The target is a PTS EIIA type-2 domain-containing protein from Bacilli.

Target sequence: MEFTLDNILLNCHAKEKKELLSIIADHAERIGVSTDSRALFTDFIAREEEGMTGLQDGFAIPHAKSSAVNQVTVFYVRNESVLFDWETFDEQGVKHIFALLVPIAEQGTKHIEMLSKLATALMEDHFKQKVSNSMNEQELADVIEQAMNGVEVE

Starting minibinder: LRNFDAERVGMTKEEFVRVAREFIRAADGKATEEKSDILVRYVLEQPGVNADNLVLYLAAAYVAWKRARQ

Modelled complex:
């Protein structure tokens, strides 16, 4: 998976979880990975109602399996404020979002594979610290791409 | 062990355990069987866990377990 500046949204000003998911859906349509931001938003919301997507340390992995998505896509999104209406395992709210978008045709094994890669990366304090502290979009893109592709520096 | 509801979870208990152990081993190649058993048992008992979200529960449990040891 290639992770570029189009995959990064910094300085979002959402006041609540639904607003952030709407911003993500709109961006997906803007860059052509979604054909219908409203349908994608609805699919995000439907998934959120089925169970937790918030983790620890301000991170969440909202995800949608959607007919409005034409390729597997991951966004990193940073909101200016902490969103406390996002349920998490540590009750600290959400500020850092890895959104996973999956076409319906790939909802089986590909969905679990990608979700597993994101979840694995978020098990590492070093990765979370580096992502949380970076103000450089290119650095973020490189760090996240490396983590998602499993490329190790020898 | 708590009662496992295969219909709610969307998979058999045996399949759940196998998938969960594979995830932990892939995510943490140094995880012992004891550590894996602790995490799997904890996640099995979570009322919201299912076939689609089990990796999120495992990741969260791993982080909580790691911090409890510090």
């Amino acid at each position: 998976m290639e992770f570029t500046l189009d995959n990064i949204l910094l300085n979002c000003h959402a006041k609540e979880k639904k607003e952030l998911l709407s911003i993500i859906a709109d961006h997906a349509e803007r860059i052509g990975v979604s054909t219908d931001s409203r349908a994608l938003f609805t699919d995000f919301i439907a998934r959120e109602e089925e169970g937790m997507t918030g983790l620890q340390d301000g991170f969440a992995i909202p995800h949608a399996k959607s007919s409005a998505v034409n390729q597997v896509t991951v966004f990193y999104v940073r909101n200016e404020s902490v969103l406390f209406d996002w349920e998490t395992f540590d009750e600290q709210g959400v500020k850092h979002i890895f959104a996973l978008l999956v076409p319906i045709a790939e909802q089986g094994t590909k969905h679990i594979e990608m979700l597993s890669k994101l979840a694995t990366a978020l098990m590492e304090d070093h990765f979370k610290q580096k992502v949380s502290n970076s103000m450089n979009e290119q650095e973020l893109a490189d760090v996240i791409e490396q983590a998602m592709n499993g490329v190790e520096v020898e | 062990l708590r009662n496992f509801d295969a219909e709610r979870v969307g998979m058999t208990k045996e399949e759940f355990v196998r998938v969960a152990r594979e995830f932990i081993r892939a995510a943490d190649g140094k995880a012992t069987e004891e550590k894996s058993d602790i995490l799997v048992r904890y996640v099995l008992e979570q009322p919201g866990v299912n076939a689609d979200n089990l990796v999120l529960y495992l990741a969260a449990a791993y982080v909580a377990w790691k911090r409890a040891r510090q």

All structures and effects on binding described here come from computation, not experiment.

## Step 1: Positions 11, 36, 52 and 66

Met11Leu, Ser36Asn, Asp52Glu and Lys66Glu are predicted to diminish binding sharply against the starting design, our initial template. On binder helix 3, Asp52 and Lys66 originally form salt bridges with target Lys65 and Asp125 respectively, while the other two positions make no steady contact. The mutant cannot be placed reliably. Lengthening one acid and setting another opposite an aspartate could plausibly disturb both bridges.

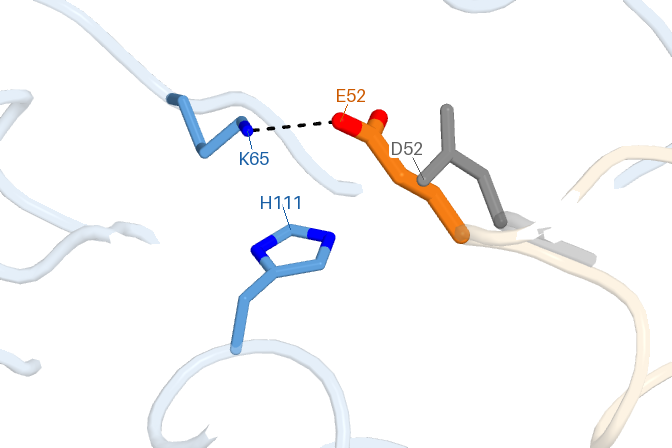
Binder Asp52Glu, with the old side chain gray, the new one orange, and target Lys65 and His111 blue. These views use one predicted model apiece and draw its polar contacts as dashes; only those that persist from model to model count as bonds in the text.

## Step 2: Positions 4 and 57

With Phe4Tyr and Tyr57His, the modelled interaction gets much weaker. Binder Tyr57, on helix 3, rests against target Phe89, whereas loop residue Phe4 has no stable partner. Histidine offers a smaller, more polar ring, which may matter in this template, but without a credible complex neither mutation can be singled out.

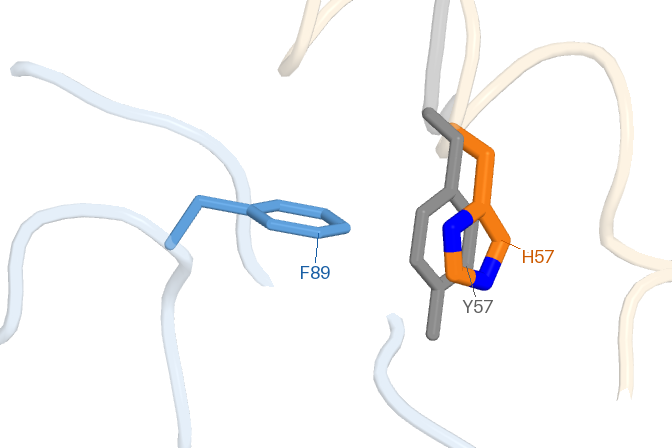
Binder Tyr57His beside target Phe89.

## Step 3: Larger side chains on helices 1 and 3

Phe23Trp, Asp52Glu, Ala59Val and Ala60Ile make the modelled interaction far weaker. In the template, binder Phe23 and Ala59 share target Ala119 and Met123, and binder Ala60 lies against target Phe89 with a backbone hydrogen bond to Gln56. Every replacement is larger, so crowding may explain why no convincing binding mode emerges.

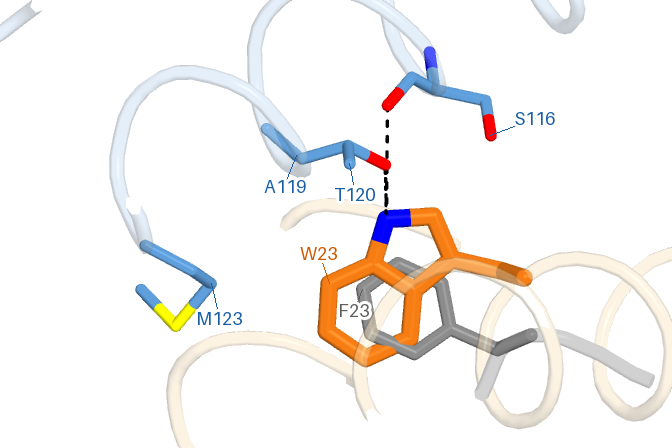
Binder Phe23Trp with target Ser116, Ala119, Thr120 and Met123.

## Step 4: Positions 4 and 40

Pairing Phe4Tyr with Val40Ala is predicted to diminish binding. Neither binder position holds a steady contact before or after, so the contacts do not explain the loss. Trimming the valine might loosen the packing around helix 2.

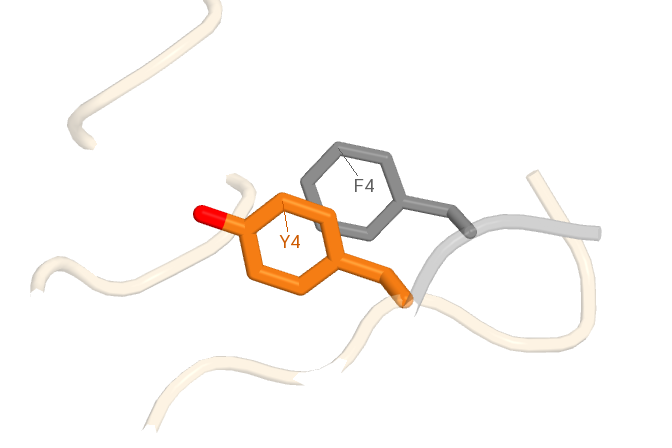
Binder Phe4Tyr, with no target residue near enough to draw.

## Step 5: Serines on helix 3

The modelled interaction gets weaker with Val55Ser and Lys66Ser. Binder Val55 meets target Leu115, a good hydrophobic match, while the small, polar Ser55 touches target Ser116 instead. Binder Ser66 gives up the salt bridge to target Asp125. Either loss could account for the result.

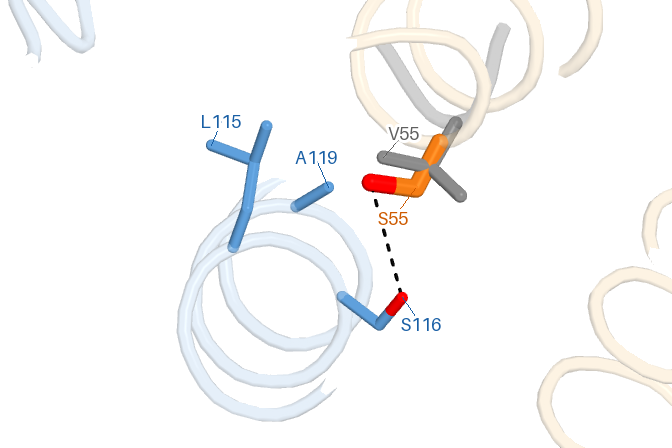
Binder Val55Ser with target Leu115, Ser116 and Ala119.

## Step 6: Two glutamates and two tyrosines

Glu22Arg, Glu33Ala, Tyr57His and Tyr62Phe are predicted to diminish binding greatly. The binder's glutamates, on helices 1 and 2, have no lasting target contacts, while its Tyr57 and Tyr62 lean on target Phe89 and Met123 respectively. The mutant has no trustworthy placement, and the altered rings cannot be separated from the shift toward positive charge.

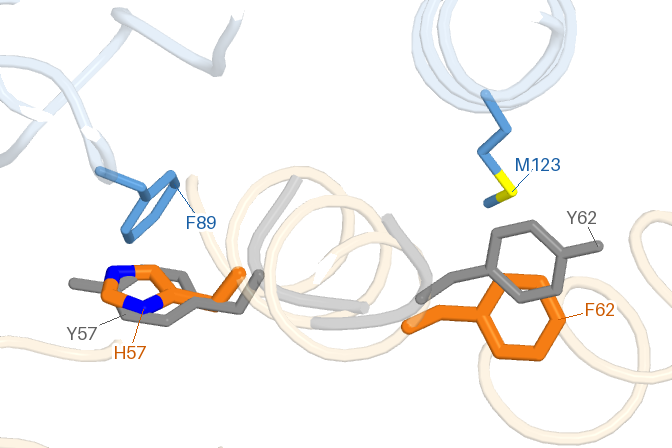
Binder Tyr62Phe and Tyr57His with target Phe89 and Met123.

## Step 7: Positions 3, 13, 36 and 57

Combining Asn3His, Lys13Glu, Ser36Asn and Tyr57His leaves the modelled interaction much weaker. Of these binder positions, only 57 steadily touches the target in the template, at Phe89, and the mutant's docking is uncertain. The recurring histidine invites suspicion, but it has always arrived with other mutations.

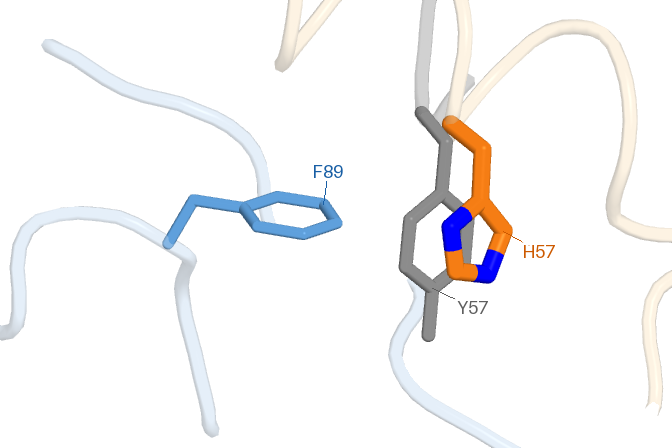
Binder Tyr57His and target Phe89.

## Step 8: Positions 33, 51, 65 and 66

Glu33Arg, Ala51Lys, Trp65Tyr and Lys66Glu are predicted to diminish binding. Binder positions 33 and 65 remain without steady partners, and the new Lys51 only grazes target Ile112. Binder Glu66 loses the bridge to target Asp125, and binder Phe23 slips off target Ala119. As in steps 1 and 5, removing a positive charge opposite an acid is a plausible contributor.

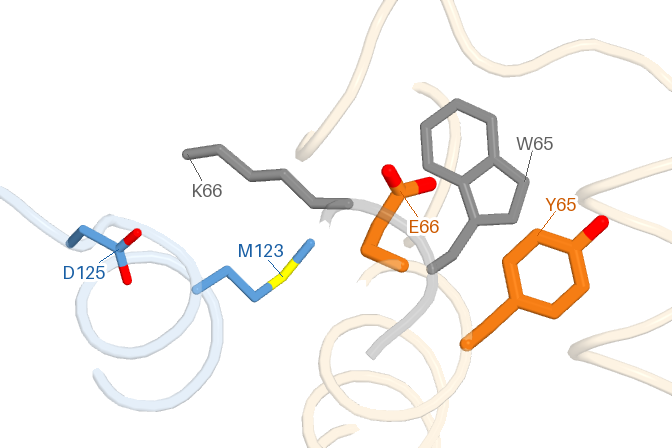
Binder Lys66Glu and Trp65Tyr with target Met123 and Asp125.

## Step 9: Positions 57 and 63

After Tyr57Ile and Val63Glu, the modelled interaction is far weaker. No dependable complex is found, so we can only reason from the template, where binder Val63 nestles against target Gln56 and Met123. Glutamate would bring a charge into that partly hydrophobic spot, probably at a desolvation cost, while isoleucine removes the ring facing target Phe89.

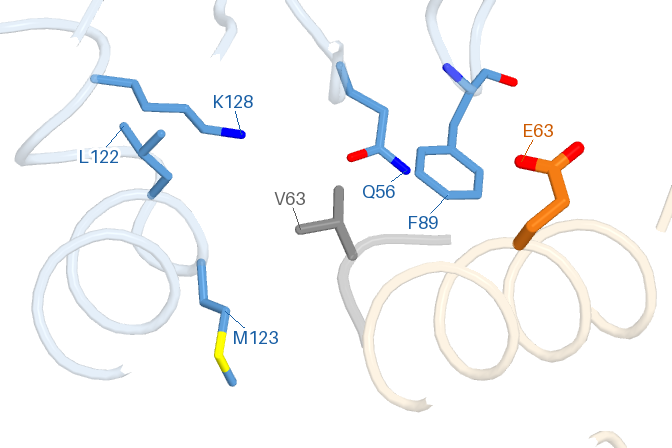
Binder Val63Glu laid onto the template's pose, with target Gln56, Phe89, Leu122, Met123 and Lys128.

## Step 10: Positions 21 and 62

Arg21Glu with Tyr62Phe is predicted to diminish binding severely. Binder Arg21 has no steady target partner, Tyr62 lies on target Met123, and the mutant's position is unresolved. Phenylalanine removes only a hydroxyl, so the charge reversal on helix 1 may be acting indirectly, though the contacts do not show how.

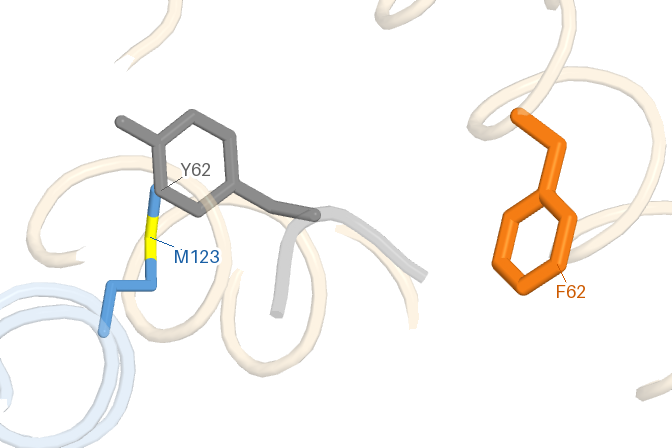
Binder Tyr62Phe superposed on the template's pose, beside target Met123.

## Step 11: Positions 62 and 65

Tyr62Phe and Trp65Tyr leave predicted binding essentially unchanged, and the template stays. Binder Phe62 keeps the contact with target Met123, and position 65 remains unengaged, although binder Phe23 and Ala27 lose target Ala119 and Thr120 respectively. The ring at 62 seems sufficient without its hydroxyl, which points toward Arg21Glu, or the combination, as the trouble in step 10.

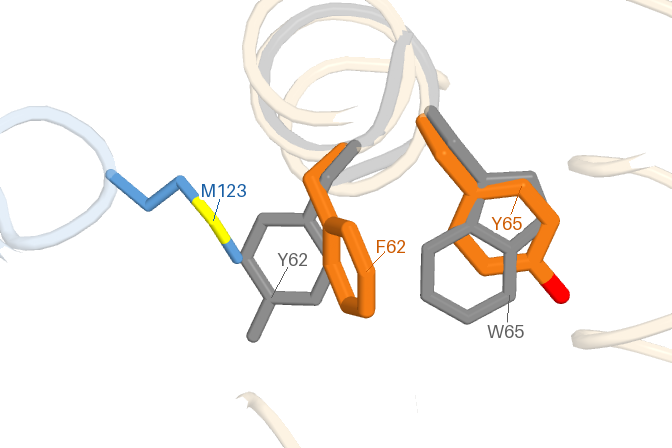
Binder Tyr62Phe and Trp65Tyr with target Met123.

## Step 12: Positions 4, 13, 57 and 66

Phe4Tyr, Lys13Glu, Tyr57His and Lys66Arg give a much weaker modelled interaction. Arginine could in principle preserve the bridge from binder position 66 to target Asp125, but the complex is too uncertain to tell. The set also includes the pair from step 2, so the arginine need not be responsible.

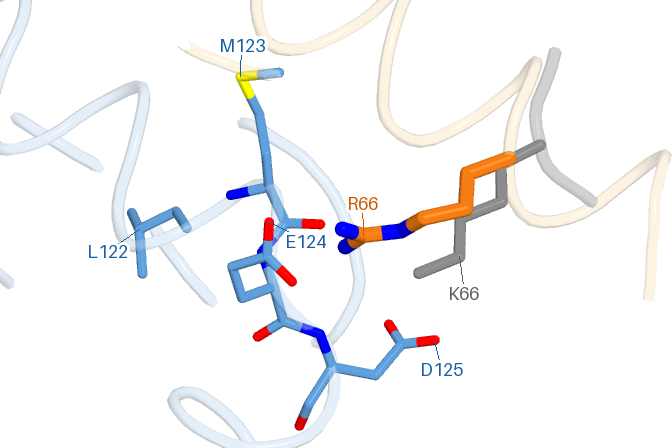
Binder Lys66Arg laid onto the template's pose, with target Leu122, Met123, Glu124 and Asp125.

## Step 13: Positions 23, 56, 62 and 64

Together, Phe23Thr, Leu56Lys, Tyr62Val and Ala64Leu are predicted to diminish binding steeply. Binder Leu56 sits among target Leu55, Ile61 and Leu115, a hydrophobic patch that probably suits lysine poorly. The changes at 23 and 62 strip aromatic cover from target Met123, and binder Leu64 adds bulk where alanine just brushes target Gln56. Any of these might explain why the mutant finds no clear seat.

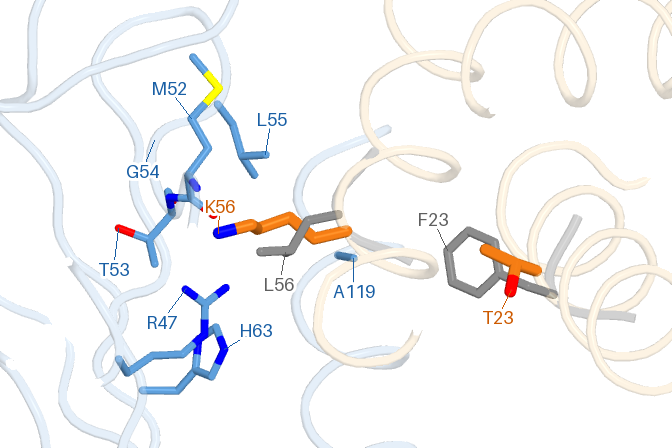
Binder Leu56Lys and Phe23Thr overlaid on the template's pose, with target residues including Thr53, Leu55, His63 and Ala119.

## Step 14: The start of helix 2

Ala31Ser and Thr32Arg are predicted to boost binding greatly, and this design becomes the template. Neither original residue has a steady target contact, nor does the new loop residue Ser31. Binder Arg32, however, lies against target Ala121, Glu124 and Ala147 and forms a salt bridge with that glutamate. Arginine suits such a site, with an aliphatic stem for the alanines and a charged tip for the acid.

The whole binder also shifts. Its Leu1 reaches target Phe89 and its Arg8 meets target Glu50 and Gly51, while its Phe23 leaves target Ser116 and Ala119 and its Ala27 leaves target Thr120. The gain may therefore reflect the arginine, an effect of serine on the loop, or the new seating as a whole.

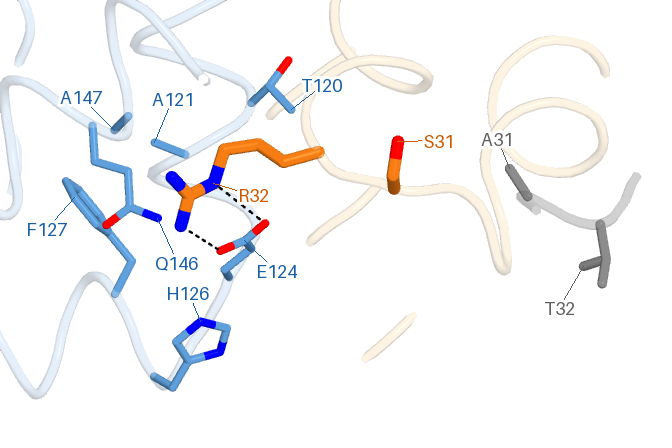
Thr32Arg and Ala31Ser, with the old binder laid onto the new pose, near target residues including Ala121, Glu124 and Ala147.

## Step 15: Positions 1, 4, 16 and 57

With Leu1Met, Phe4Tyr, Phe16Tyr and Tyr57His, the modelled interaction gets stronger, and all four pass into the template. Binder His57 keeps the contact with target Phe89, Met1 lets go of it, and neither new tyrosine engages the target. Elsewhere, binder Val40 gains target Ile112, binder Leu44 loses target Thr109, and binder Asp52 trades target Arg47 and His63 for Leu115.

These exchanges offer no obvious cause for the gain. Notably, the pair from step 2 is now accommodated, which suggests that its effect depends on the binder's seating or on the accompanying mutations.

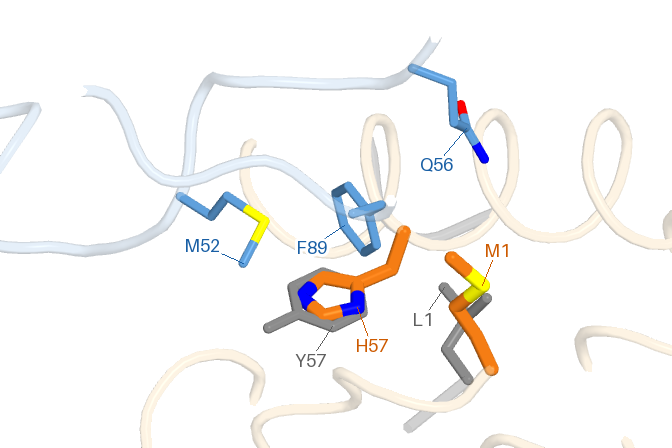
Binder Tyr57His and Leu1Met with target Met52, Gln56 and Phe89.

## Step 16: Positions 3 and 32

Asn3Thr and Arg32Thr make no appreciable difference to predicted binding and are not kept. Binder position 3 loses its hydrogen bond to the backbone of target Phe89. Binder Thr32 gives up arginine's salt bridge but touches target Thr120 and Glu124 and hydrogen-bonds to Glu124 and Glu152, while binder Lys35 takes over the bridge to target Glu124. This apparent compensation cautions against crediting step 14 to arginine alone.

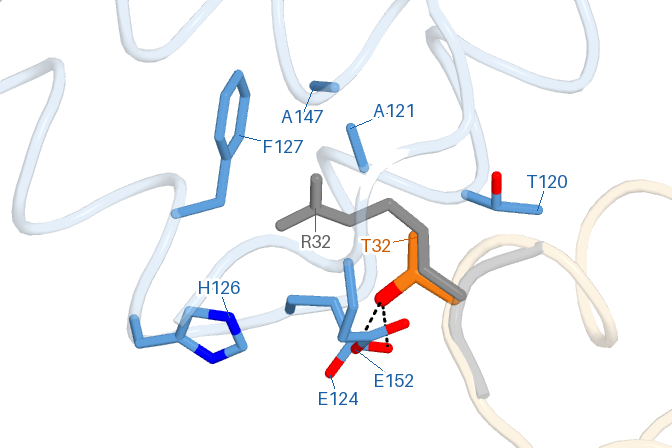
Binder Arg32Thr with target residues including Thr120, Ala121, Glu124 and Glu152.

## What this target wants from a binder

The best design is the template from step 15, carrying Leu1Met, Phe4Tyr, Phe16Tyr, Ala31Ser, Thr32Arg and Tyr57His. Its interface is confidently modelled, and its predicted binding is far stronger than the starting design's.

Final sequence: MRNYDAERVGMTKEEYVRVAREFIRAADGKSREEKSDILVRYVLEQPGVNADNLVLHLAAAYVAWKRARQ

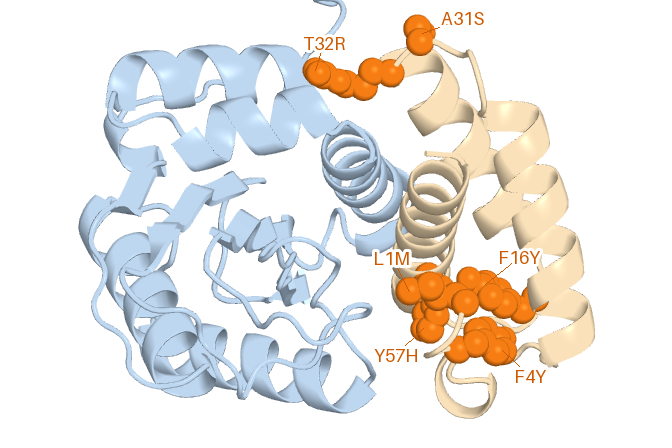
The final complex, with the target pale blue, the binder pale orange and side chains that differ from the start as orange spheres.

The predictions favor a hydrophobic face on binder helix 3. Val55 and Leu56 cover target Leu115 and its neighbors, while Ala59, Val63 and an aromatic ring at 62 gather around target Met123, joined by Phe23 from binder helix 1. Target Phe89 takes a small residue at binder position 60 and a ring at 57, with histidine accepted only in the later design.

Polar partners surround this core: binder Asp52 pairs with target Lys65 and His111, binder Asn53 with target Arg47 and the Glu50 backbone, and binder Arg67 with target Asp57. The favored pose also lays binder helix 2 along the target, with hydrophobic Val40 and Leu44 on target Ile112. Target Glu124 is met by a positive charge, which either binder Arg32 or Lys35 can supply, in both cases with Ser31 present.

The predictions argue against charges at binder positions 56 and 63, serine at 55, and extra bulk at 59 and 60. They also disfavor replacing Lys66 in the starting pose, although its bridge is absent from the final interface. Each warning comes from combined mutations, so it is worth retesting whenever the pose changes.